# Designing a minibinder for a transposase IS200-like protein

The target is a transposase IS200-like domain-containing protein from Candidatus Kuenenbacteria.

Target sequence: MTRFFKEFTYYFITSPTLRHQKLFDTDFKKDIILNRIIDGSKKFGLKDLYFGINSHHYHLLAYFGKFTTVPKLLNYVNGGSSFELNNLDNARGRMVWDEYHLYLIEDDNALYQIKGYIIGNPYKHGEVETIKKLKDYKYSSFSNVVRQAGESQAEDMVLSCINLNLADFKKGLKLLYN

Starting binder: MDLKGMSLDEILEYFSKNHGKDMSKDDLFDKLEKSESFEDFVDYLFEVGKNVGFTEEEVEYFIMKLLGI

All structures and binding outcomes here are computed predictions, untested by experiment.

## Around target R92 and F83

Problem: What does the replacement D26Q do to the starting binder, our first incumbent (best design so far)?

Solution: It is expected to reduce affinity sharply. Binder D26 only grazes target R92, Q26 makes no lasting contact, and binder E33 trades its salt bridge to R92 for a backbone hydrogen bond. Negative charge near this arginine may matter.

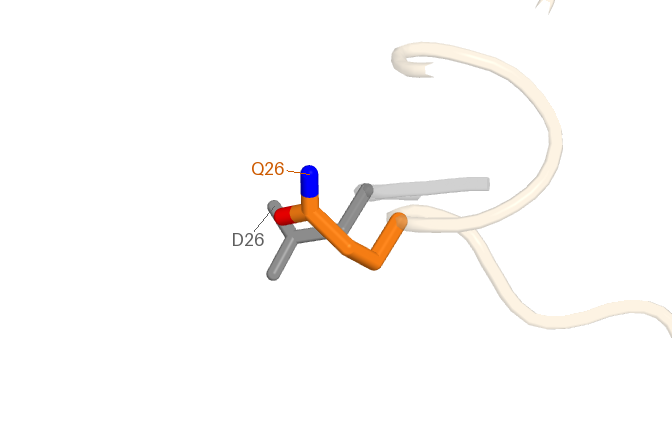
D26Q, with no target residue near enough to draw; close-ups show old side chains gray, new ones orange and target residues blue. The close-ups each come from a single predicted structure, whose polar contacts are dashed; the text goes by what most predictions agree on, which may be fewer bonds.

Problem: How does a variant with F38L and G68T fare?

Solution: Expected affinity falls steeply, and no reliable binding mode emerges. Binder F38 lies against target G79, G80 and F83, where glycines leave room for a flat ring that leucine may imitate poorly. Binder G68, skimming target M95 and W97 through E99, could also be responsible.

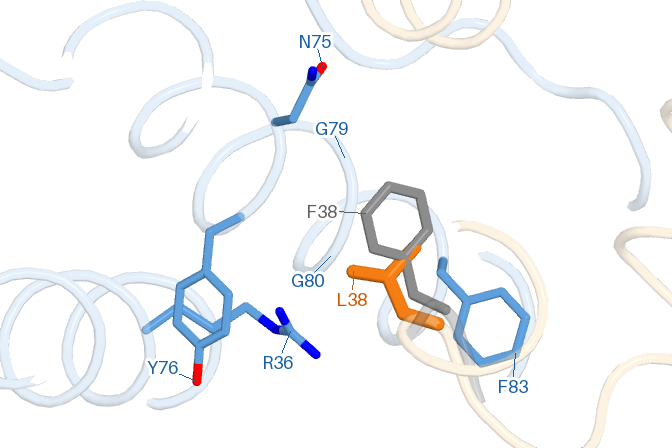
F38L overlaid on the earlier pose, with target R36, N75, Y76, G79, G80 and F83.

Problem: What about S37V with F38S?

Solution: A large loss of affinity is predicted, again without a trustworthy pose. Binder S37 only brushes target F83, so losing the ring at 38 is the likelier cause, though the replacements are not separated.

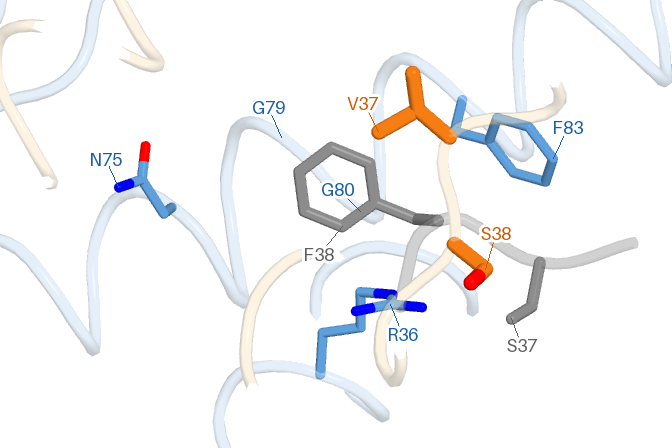
F38S and S37V overlaid on the earlier pose, with target R36, N75, G79, G80 and F83.

Problem: What happens with F38M alone?

Solution: It is expected to reduce affinity greatly, leaving the binder's placement uncertain. Methionine is hydrophobic but flexible, which suggests that target G79, G80 and F83 need the shape of phenylalanine as well as its greasiness.

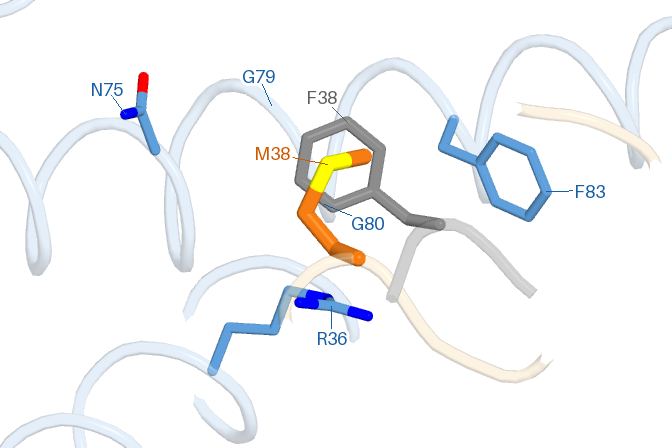
F38M beside target R36, N75, G79, G80 and F83.

Problem: How does E33Q compare?

Solution: This variant is expected to enhance affinity and becomes the incumbent. Binder Q33 gives up the salt bridge but still rests on target R92, while binder L67 and I69 gain contact with target N75 and L74, respectively. That distant packing may outweigh the lost charge pair.

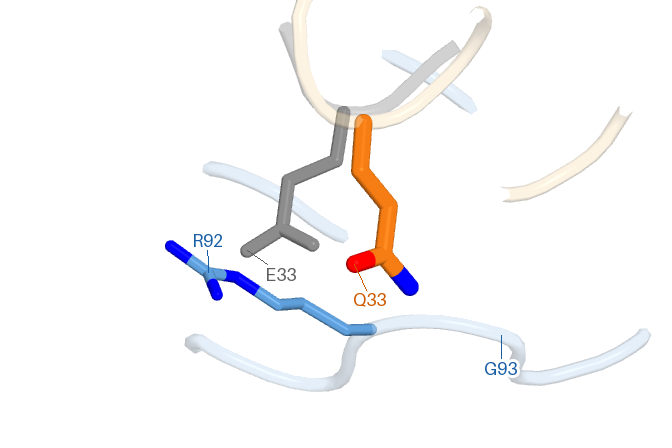
E33Q beside target R92 and G93.

## Along the target helix from P71 to F83

Problem: What follows from E60W with L66Y?

Solution: Predicted affinity drops heavily, and the model finds no convincing pose. Binder E60 had touched target K72 and hydrogen-bonded to N75, while binder L66 grazed target M95. Either larger ring might be hard to accommodate.

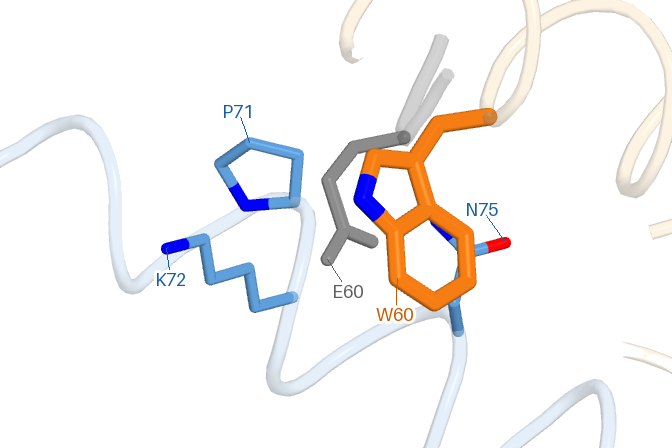
E60W beside target P71, K72 and N75.

Problem: And the charge reversals E36R and E39R?

Solution: Together they are expected to reduce affinity severely, with no dependable pose. Binder E39 forms a salt bridge with target R36, which an arginine would plausibly repel. Binder E36 hardly reaches target F83, but its share is unknown.

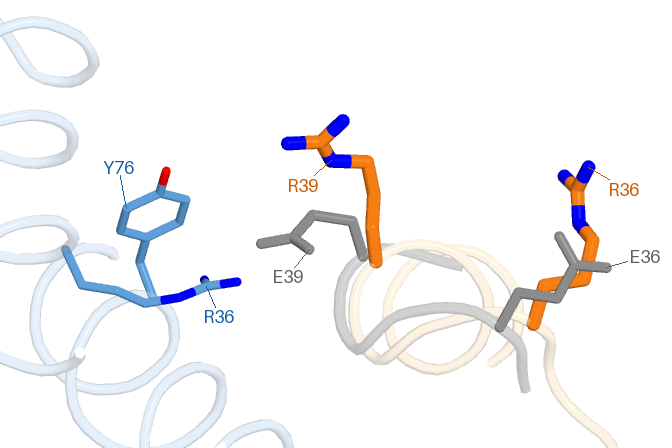
E39R and E36R overlaid on the earlier pose, with target R36 and Y76.

Problem: What do E36Q and E60Y do together?

Solution: The pair is expected to enhance affinity, giving a new incumbent. Binder Y60 lies against target K72 and N75, keeping the backbone hydrogen bond to N75 while losing the other one. Its ring may cover these side chains better than glutamate does. Binder Q36 stays peripheral, and binder L67 and I69 lose some packing.

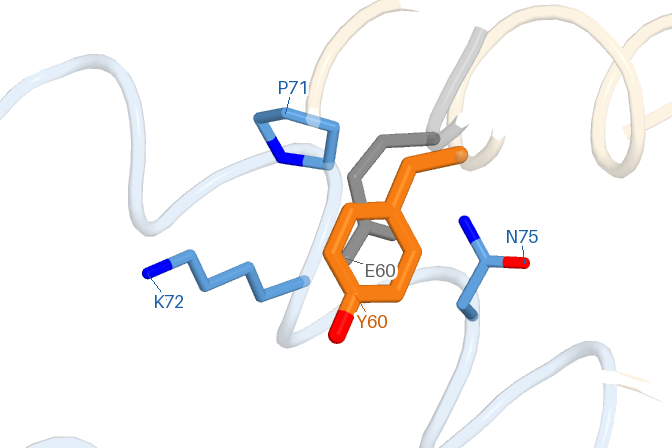
E60Y beside target P71, K72 and N75.

Problem: What comes of L32N with Q36S?

Solution: Affinity is expected to be much lower. Binder L32 packs against target F83, whereas polar N32 only skims F83 and R92, and position 36 stays marginal. Lost hydrophobic cover is a likely cause. Binder K4 also approaches the like charge of target R3.

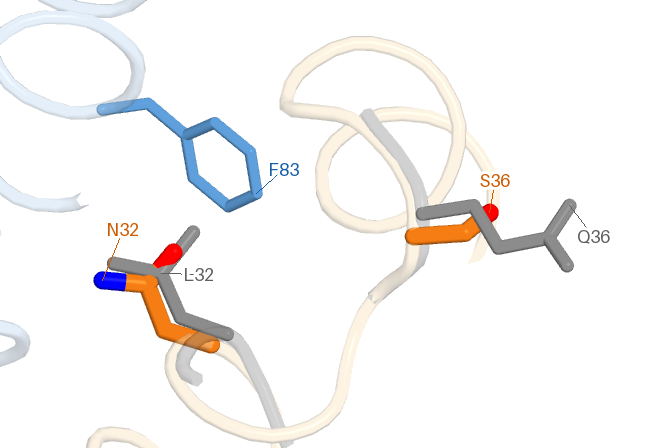
L32N and Q36S beside target F83.

Problem: What does reverting with Q36E do?

Solution: Expected affinity is essentially unchanged, so the incumbent stays. Both side chains merely brush target F83, although binder F29 slips off target M95. This points to Y60 as the source of the earlier paired gain.

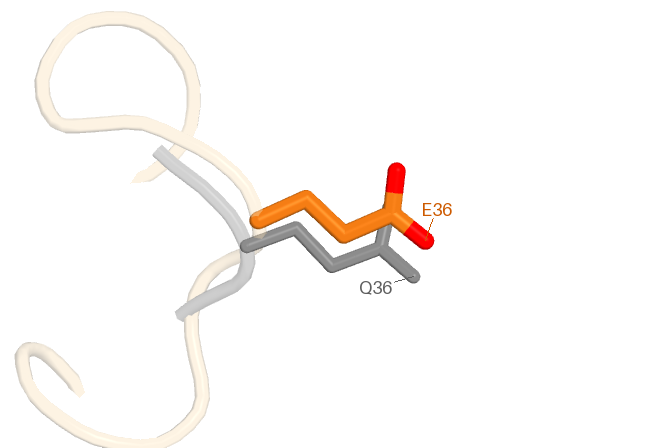
Q36E, with no target residue near enough to draw.

Problem: What is the effect of M64A?

Solution: It is expected to reduce affinity substantially. Binder M64 reaches target P71, L74 and Y100, while alanine makes no stable contact. Binder Y60, Y61 and I63 lose contacts too, suggesting that methionine anchors their helix.

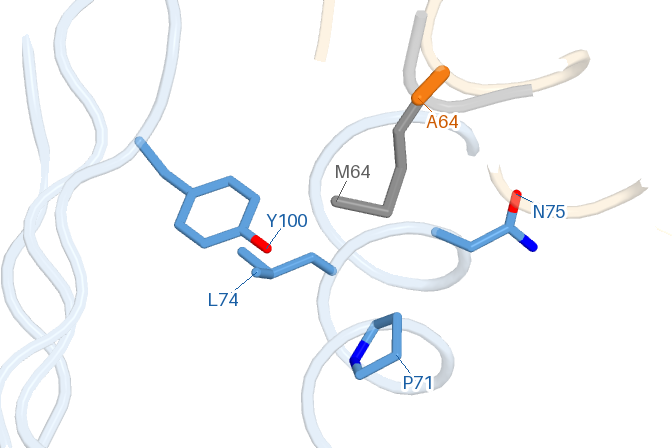
M64A beside target P71, L74, N75 and Y100.

Problem: How about F38H with M64G?

Solution: The prediction is for far weaker affinity. Binder H38 keeps a ring on target G79, G80 and F83 and adds hydrogen bonds to N75 and G79, but binder G64 abandons target P71, L74 and Y100. Given the alanine result, G64 could explain the loss, leaving histidine's own effect unknown.

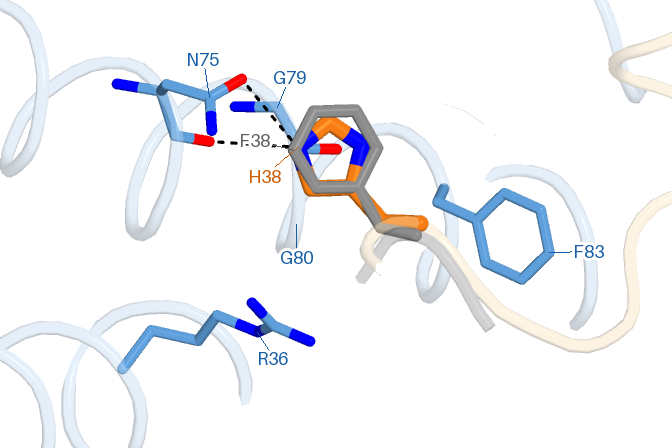
F38H beside target R36, N75, G79, G80 and F83.

Problem: Where does S37G with E39M lead?

Solution: It is expected to reduce affinity drastically, and no credible pose results. Methionine cannot reproduce binder E39's salt bridge with target R36, and glycine may loosen the binder loop beside target F83. Either could contribute.

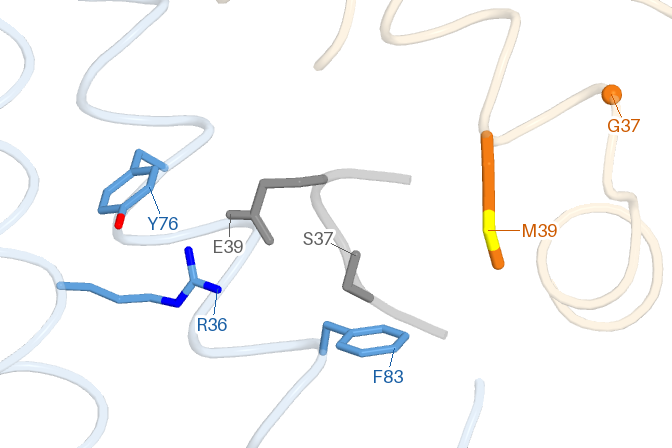
E39M and S37G overlaid on the earlier pose, with target R36, Y76 and F83.

Problem: What happens with Y60E and M64F?

Solution: Computed affinity suffers badly, and the pose becomes unreliable. Earlier designs docked with binder E60, so suspicion falls on F64, whose rigid ring may not fit among target P71, L74 and Y100.

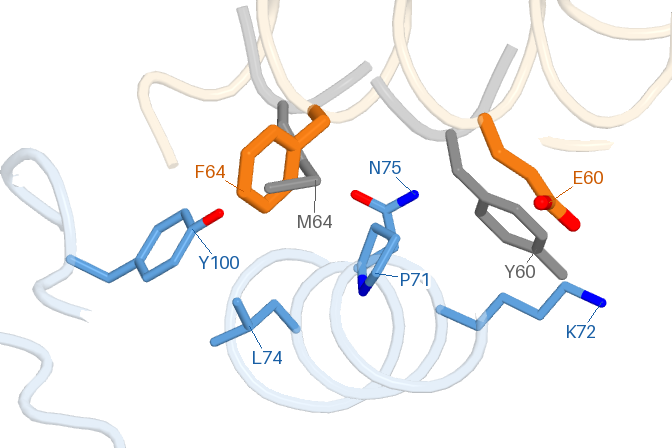
M64F and Y60E beside target P71, K72, L74, N75 and Y100.

Problem: How does D2Y with Y60Q fare?

Solution: A major reduction in affinity is expected. Binder position 2 has no persistent target contact either way. Binder Q60 hydrogen-bonds to target N75 but loses the ring's packing there, while binder Y61 leaves target P71 and binder M64 leaves target L74. Looser packing may be responsible, though D2Y cannot be excluded.

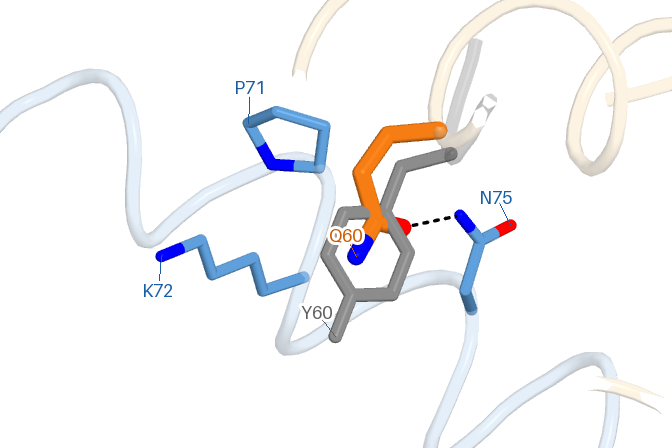
Y60Q beside target P71, K72 and N75.

Problem: What results from Q33E with I69F?

Solution: This variant is expected to enhance affinity and takes over as incumbent. Binder I69 packs only against target N78, whereas F69 spreads across L74, N75, N78, G79 and W97. Binder E33 regains its salt bridge with target R92 and hydrogen-bonds to the G93 backbone. Since E33Q was previously favored, the broader ring is a plausible cause, but neither replacement is isolated here.

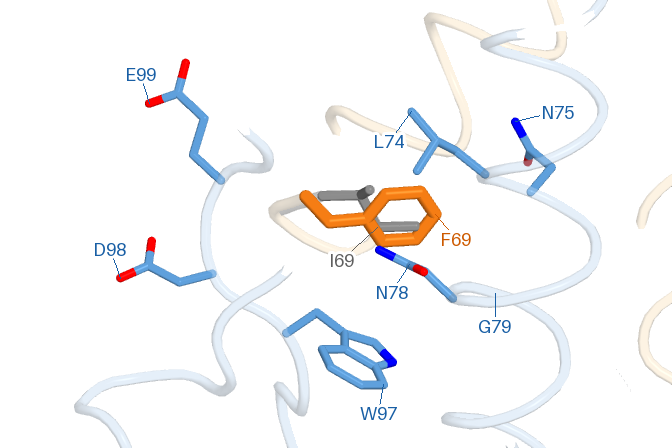
I69F beside target L74, N75, N78, G79, W97, D98 and E99.

## The whole interface

The best design is this last variant, carrying E36Q, E60Y and I69F relative to the start. Its interface is confidently modelled and its expected affinity is far higher.

Final binder: MDLKGMSLDEILEYFSKNHGKDMSKDDLFDKLEKSQSFEDFVDYLFEVGKNVGFTEEEVYYFIMKLLGF

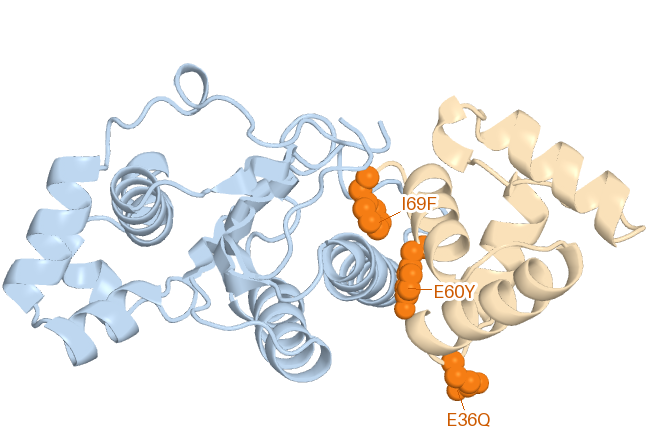
The final complex, with the target pale blue, the binder pale orange and side chains that differ from the start as orange spheres.

The predictions favor broad packing along the target helix from P71 to F83. The binder does best with phenylalanine at 38 over target G79 and G80, methionine at 64 against target P71 and Y100, and tyrosine at 60 along target K72 and N75. Evidence from paired replacements also supports phenylalanine at 69 near target W97 and leucine at 32 on target F83.

At the edges, the predictions favor keeping binder D26 and D30 near target R92, and binder E39 opposite target R36. Glutamate and glutamine each appear in improved designs at binder positions 33 and 36. They disfavor nonaromatic residues at binder position 38, small ones at 64, and neutralizing D26. Less certainly, they argue against tryptophan at 60, phenylalanine at 64 and removing the negative charge at 39.